Researcher: What is the target, and where is the site?

Modeller: It is a Desulfovibrionaceae protein resembling the gamma subunit of dissimilatory siroheme-sulfite reductase. The site covers several strands and adjoining loops. The structures and outcomes discussed here are computed predictions, unverified by measurement.

Researcher: The target sequence is: MSISSSQIRGKIIDLYPEITKYNLDIVTEFSEEKNSWVVTLVKDGETLFTHIDKDDAKKCIEGERCVHFGNQLMGFIDAYCTGSSACHT

The starting binder, a nanobody, is: QVQLVESGGGLVQAGGSLRLSCAASGITDSIIFMGWYRQAPGKERELVAGIWLESGYIYYADSVKGRFTISRDNAKNTVYLQMNSLKPEDTAVYYCAAYDVGPEPYMYWGQGTQVTVSS

Predicted starting complex, target first:
């Protein structure tokens, strides 16, 4: 069963309400070369390109947290949202 | 390796238009994003417009929506930024960028092209 871009994007948004809370743009694409998902976060011109390998993507779809992505998301939010009130909730 | 060559910058009066071009050459098979960032004096570099090449998703900064258009020539690995209704606030160095997932993920940058909008 293949995972679609919209399927993994939707699941990530469901698992991490911070994305909606801080009004982040999120783009998902599959890389055939890396056999992994490239997930890009955008807020106010700041960008972070992250990767979710196939094992983490499977755990994500099965309802577990996407551990590596979750850490990257929190780091991005901390850099551009915490302590500066730059992010709108 | 990827090389990015920008062209099309210059001096223009407010209300005018410019079209930037960025051609990617070298080993380009694993580029998944191309976009334009800009940096004005004393400010941080910001993404102005970008296109994700697999999905076709396009991003615009709020400050340029309705005025700027990003487009791509699939055959040439080239992206364009059509900048209309230019304002003095658009004055910046504009950088083409490409995200390559290659053996190691890497963001390639052009050398930048100056856009100056006079009142």
């Amino acid at each position: 069963m293949s995972i679609s871009s919209s399927q993994i994007r939707g699941k990530i948004i469901d698992l991490y309400p911070e994305i909606t809370k801080y009004n982040l743009d999120i783009v998902t694409e599959f890389s055939e070369e890396k056999n992994s998902w490239v997930v890009t976060l955008v807020k106010d011109g700041e960008t972070l390109f992250t990767h979710i390998d196939k094992d983490d993507a499977k755990k994500c779809i099965e309802g577990e947290r996407c551990v590596h992505f979750g850490n990257q998301l929190m780091g991005f939010i901390d850099a551009y949202c915490t302590g500066s009130s730059a992010c709108h909730t | 390796q990827v090389q990015l060559v920008e062209s099309g910058g210059g001096l223009v009066q407010a209300g005018g238009s410019l079209r930037l071009s960025c051609a990617a050459s070298g080993i380009t098979d694993s580029i998944i994003f191309m976009g334009w960032y800009r940096q004005a004096p004393g400010k941080e570099r910001e993404l102005v417009a970008g296109i994700w090449l697999e999905s076709g998703y396009i991003y615009y900064a709020d400050s340029v929506k309705g005025r700027f258009t990003i487009s791509r020539d699939n055959a040439k690995n080239t992206v364009y930024l059509q900048m209309n209704s230019l304002k003095p606030e658009d004055t910046a160095v504009y950088y083409c960028a490409a995200y390559d997932v290659g053996p190691e993920p890497y963001m390639y940058w052009g050398q930048g092209t100056q856009v100056t909008v006079s009142s």

Numbering is sequential along each chain, with no antibody scheme. In the binder's CDR3, Y99 packs against target F49 and H51 and hydrogen-bonds to H51, while P103 makes a backbone hydrogen bond with target K34. Can I order Y99V with P103Q without losing binding?

Modeller: No, predicted binding drops. V99 keeps only target F49, and Q103 makes no lasting contact. Losing H51 may matter, but either substitution could be responsible.

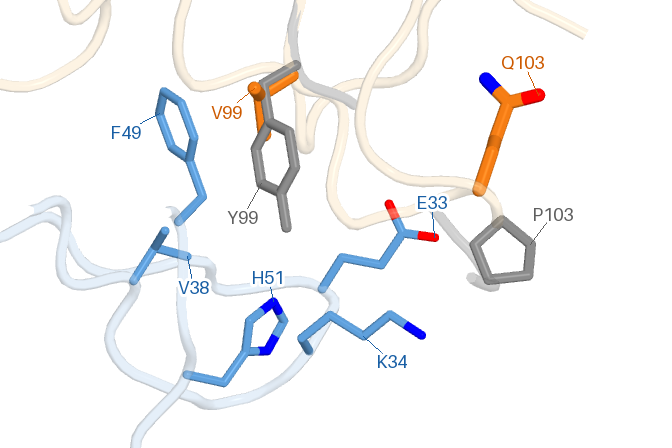
Y99V and P103Q near target K34, F49 and H51, with old side chains gray, new ones orange and target residues blue. Dashes in these pictures mark polar contacts in a single prediction; the description keeps to bonds found in a majority of the models.

Researcher: In CDR2, E54 rests on target E29 and makes a backbone hydrogen bond with it. Is E54R, with P103Y at the K34 contact, a gain or a loss?

Modeller: Seemingly a wash in the prediction. R54 gains a salt bridge to target E33, but CDR3 loses its backbone bonds to target K34. The effects may cancel.

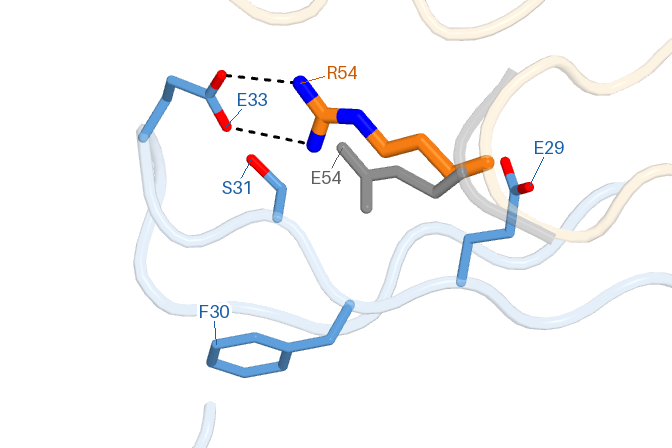
E54R beside target E29 and E33.

Researcher: Also in CDR2, S55 hydrogen-bonds to target E29 and Y57 lies on target V27. What should S55N with Y57M do?

Modeller: They are expected to have little effect. N55 trades one bond to E29 for one to the backbone of target T28, and M57 still covers V27, so both roles seem filled.

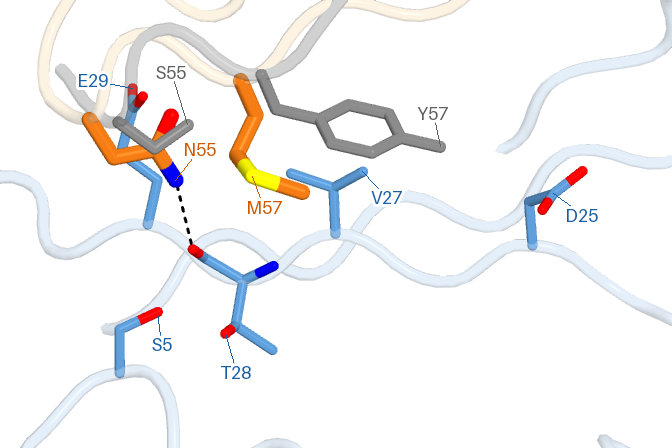
S55N and Y57M near target V27, T28 and E29.

Researcher: S30, in CDR1, only grazes target E33. Is S30Y likely to strengthen binding alongside Y99R, at the F49 and H51 contact?

Modeller: No, the pair probably weakens it in the model. Y30 packs on E33, but R99 loses target H51, and binder D29 sits near the like-charged E33. Either change could hurt.

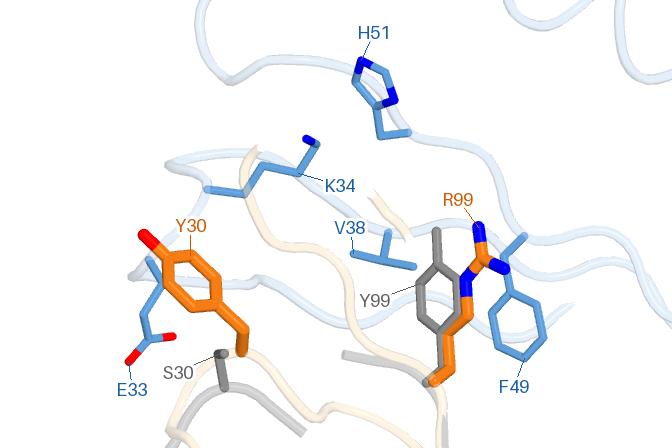
S30Y and Y99R near target E33, F49 and H51.

Researcher: G102 in CDR3 makes a backbone hydrogen bond with target K34. Indicate whether G102D with Y99R raises, lowers or preserves binding.

Modeller: It lowers predicted binding sharply, leaving no reliable pose. The loop may need glycine's flexibility, though the tyrosine is gone too.

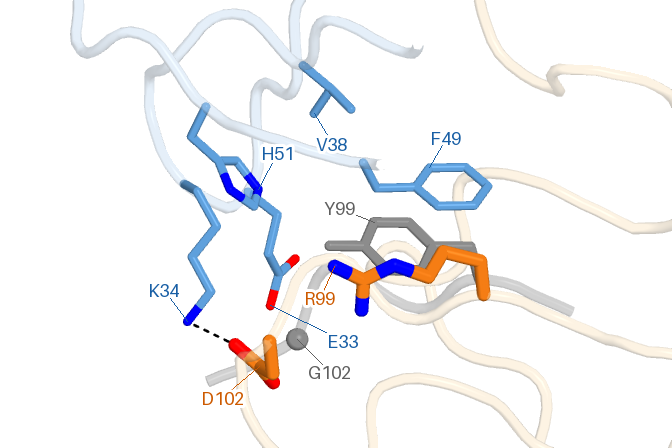
Y99R and G102D near target K34, F49 and H51.

Researcher: L53 in CDR2 just brushes target E29. Can I safely order L53I?

Modeller: Yes, predicted binding holds steady. Isoleucine is equally peripheral, which probably explains the tolerance, although binder S55 loses its backbone bond to E29.

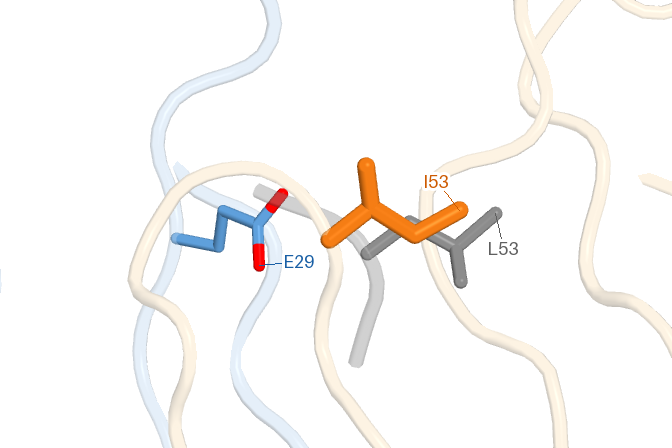
L53I beside target E29.

Researcher: F33 in CDR1 packs against target F49. Is F33V a gain or a loss?

Modeller: A large predicted loss, with no dependable placement of the binder. Valine is hydrophobic too, but probably lacks the reach and flat face to cover F49.

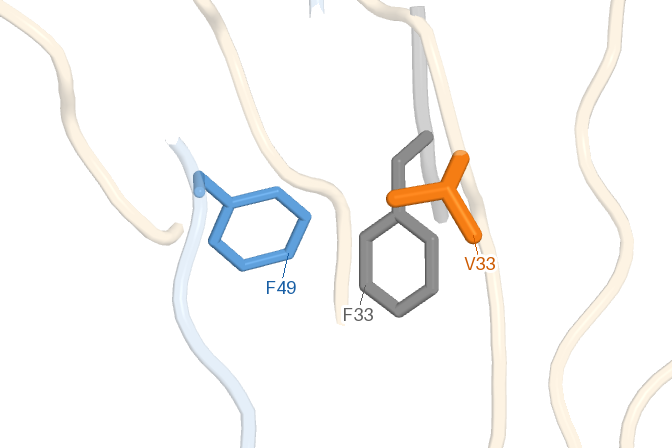
F33V beside target F49.

Researcher: Y59 in CDR2 sits on target V42. What is the expected effect of Y59V?

Modeller: It is expected to diminish binding. V59 has no stable contact, and binder W52 loses its hydrogen bond to target T40. The tyrosine's length seems to support this edge of the interface.

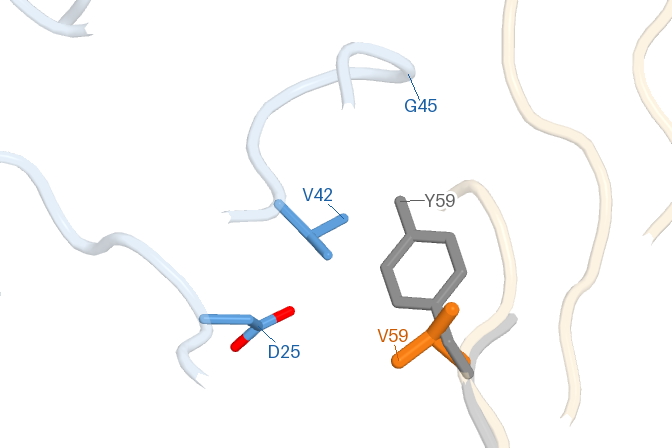
Y59V near target D25, V42 and G45.

Researcher: P105 in CDR3 touches target H51. Is P105Y likely to strengthen binding?

Modeller: No, it is predicted to be neutral. Y105 reaches target K34 as well as H51, while binder V101 loses its backbone bond to K34, perhaps an even trade.

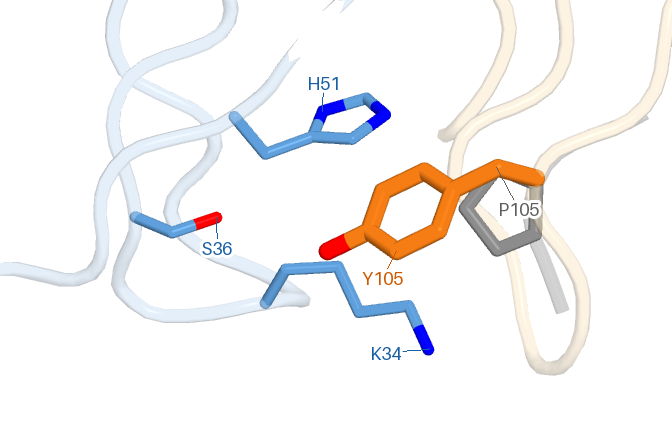
P105Y near target K34 and H51.

Researcher: I32 in CDR1 packs on target V38. Does I32H raise, lower or preserve binding?

Modeller: It raises predicted binding, so this mutant becomes the working design. H32 hydrogen-bonds to target E29 and rests on target S31. A polar ring probably suits those neighbours, offering a hydrogen bond that isoleucine's side chain cannot.

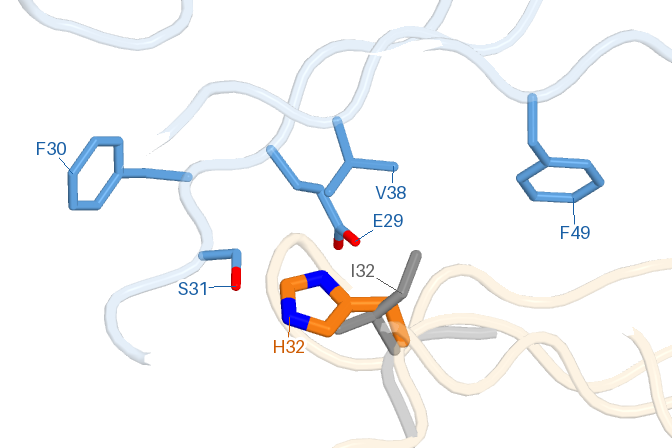
I32H near target E29, S31 and V38.

Researcher: W52 in CDR2 spans target V27, E29, T40 and V42 and hydrogen-bonds to T40, while S55 bonds to E29. Can I order W52N with S55F without losing binding?

Modeller: No, predicted binding falls steeply and the pose becomes uncertain. Asparagine cannot cover as much surface, and phenylalanine lacks serine's hydroxyl. Their separate costs are unknown.

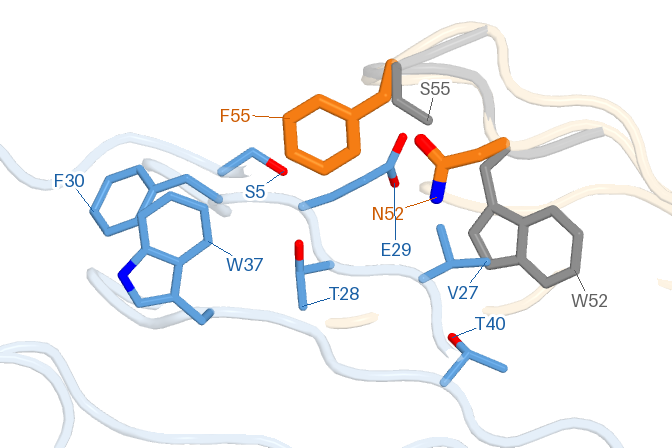
W52N and S55F overlaid on the working design's pose, near target V27, E29 and T40.

Researcher: Y99 now packs on target V38 and F49 and bonds to H51. Is Y99R alone a gain or a loss?

Modeller: A large predicted loss. R99 retains only F49, and binder H32 loses its hold on target E29 and S31. With the substitution isolated, I infer that this spot needs a ring for packing and a hydroxyl for H51.

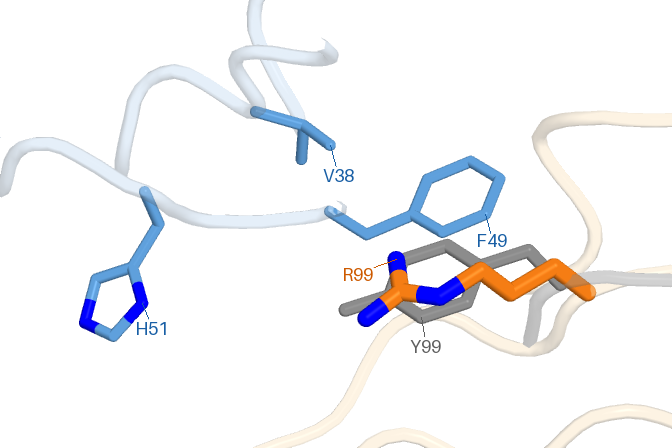
Y99R near target V38, F49 and H51.

Researcher: V101 in CDR3 lies against target K34 and H51. What should V101K do?

Modeller: It is expected to diminish binding greatly, and no convincing pose emerges. Lysine may be too long here, and it would bring positive charge close to K34.

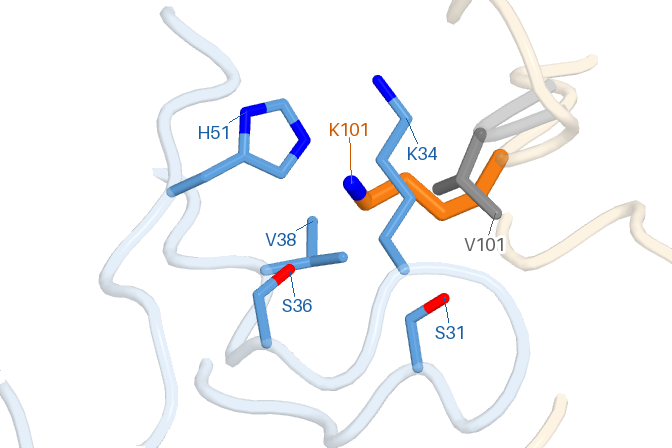
V101K near target S31, K34 and H51.

Researcher: E54 still contacts target E29, and M107 in CDR3 packs on target F49. Is E54R with M107L likely to strengthen binding?

Modeller: Yes, the prediction improves, and both join the working design. R54 keeps E29 and forms a salt bridge with target E33, while L107 stays on F49. Swapping an acid for a base plausibly suits two target glutamates, but neither substitution appears alone.

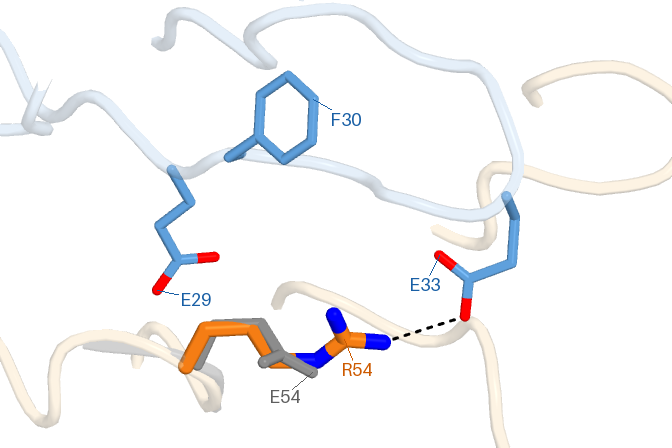
E54R beside target E29 and E33.

Researcher: S30 now rests on target E33, and V101 on target K34 and H51. Do S30T and V101T together raise, lower or preserve binding?

Modeller: They raise predicted binding, and the working design takes both. T30 stays on E33, T101 keeps H51 and hydrogen-bonds to target S31, and binder Y57 gains a bond to target D25. Threonine adds a hydroxyl at about valine's size, which may help, though the credit cannot be divided.

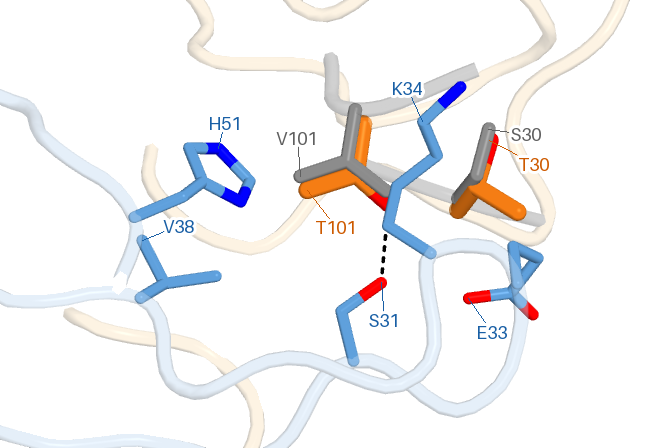
S30T and V101T near target S31, E33 and H51.

Researcher: T101 has that bond to target S31, and P105 packs on target K34 and H51. Can I safely order T101W with P105Y?

Modeller: No, predicted binding drops. W101 touches more of the target but loses the S31 bond, Y105 keeps only H51, and binder Y99 loses its bond to H51. P105Y was neutral in an earlier background, so I suspect the tryptophan's bulk.

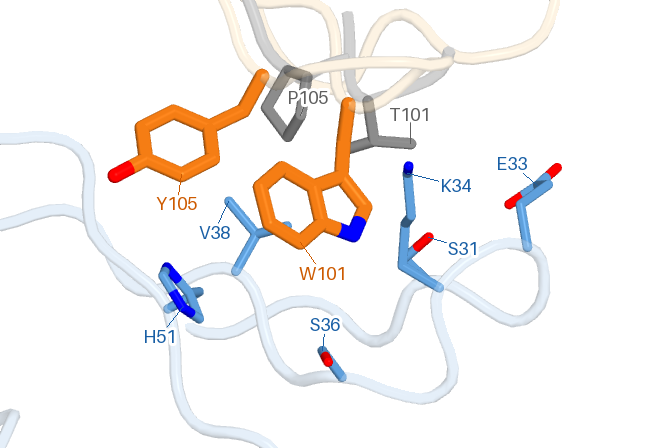
T101W and P105Y near target S31, K34 and H51.

Researcher: F33 still packs on target F49, and L53 skims target E29. Is F33I with L53H a gain or a loss?

Modeller: A large predicted loss, without a trustworthy pose. The echo of F33V points to the missing ring, although the histidine may contribute.

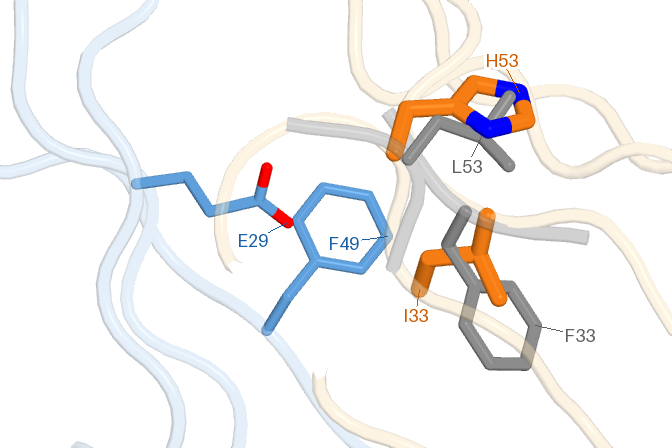
F33I and L53H near target F49 and E29.

Researcher: What is the expected effect of L53A, at that same faint contact with target E29?

Modeller: Essentially none is predicted. A53 remains marginal, though binder T101 slips off target H51. The leucine seems to contribute little.

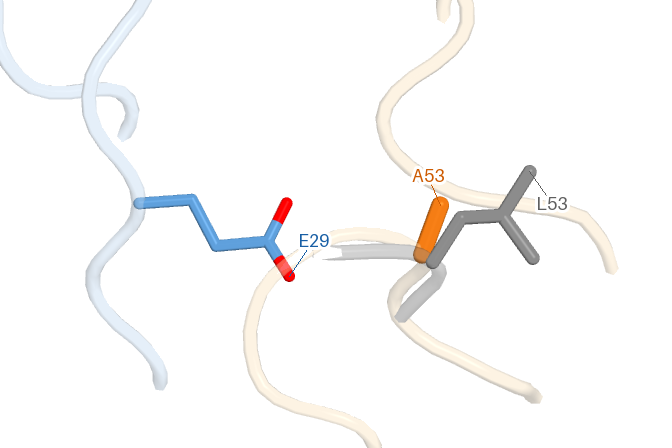
L53A beside target E29.

Researcher: T101 contacts target S31 and H51, while E104 in CDR3 has no persistent contact. Is T101L with E104D likely to strengthen binding?

Modeller: No, it is predicted to weaken it greatly. L101 shifts to target K34 and V38, and D104 stays unengaged. Binder Y57 and Y99 lose their bonds to target D25 and H51, and new bonds elsewhere apparently fail to compensate. A larger residue at 101 is again the suspect, though E104D cannot be excluded.

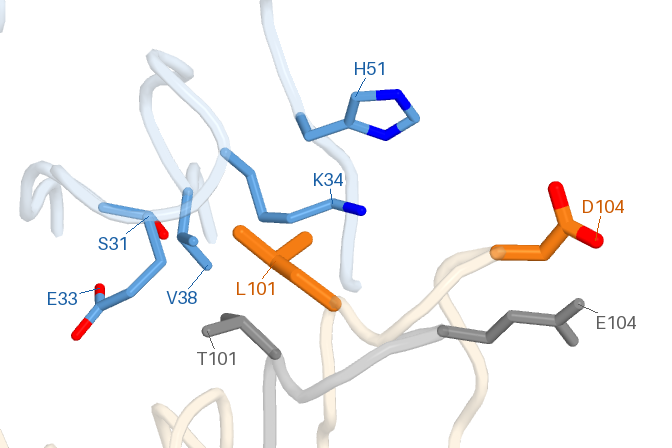
T101L and E104D near target S31, K34, V38 and H51.

Researcher: Which design is best overall?

Modeller: The working design, carrying S30T, I32H, E54R, V101T and M107L. Its predicted binding is far better than the starting binder's, with moderate confidence in the interface. Its sequence is: QVQLVESGGGLVQAGGSLRLSCAASGITDTIHFMGWYRQAPGKERELVAGIWLRSGYIYYADSVKGRFTISRDNAKNTVYLQMNSLKPEDTAVYYCAAYDTGPEPYLYWGQGTQVTVSS

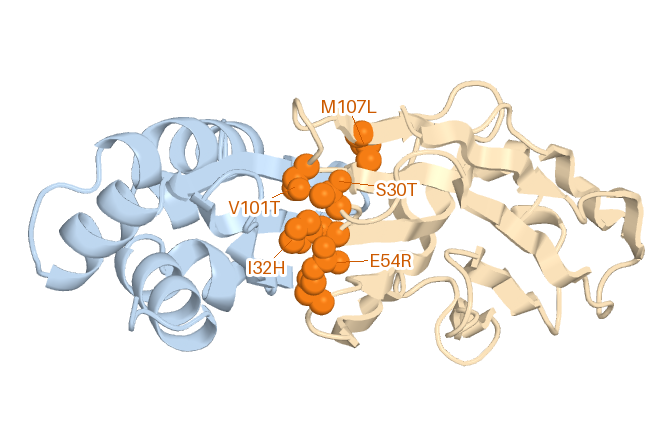
The final complex, with the target pale blue, the binder pale orange and the changed side chains as orange spheres.

Researcher: What does this target want from a binder?

Modeller: The predictions favor aromatic side chains over its strands: binder F33 on target F49, Y99 on F49 and H51, and Y59 on V42. W52, across target V27, T40 and V42, probably belongs with them, though it changes only in a double mutant.

Around that core they favor polar partners, with binder H32 and S55 bonding to target E29 and a compact T101 bonding to target S31. Arginine at binder 54 looks suitable near the target's glutamates, but its salt bridge is absent from the final model. Binder position 53 accepts isoleucine or alanine, and 105 accepts tyrosine as a single change.

The predictions argue against shrinking the core aromatics, putting arginine at binder position 99, or placing a long or bulky side chain at 101.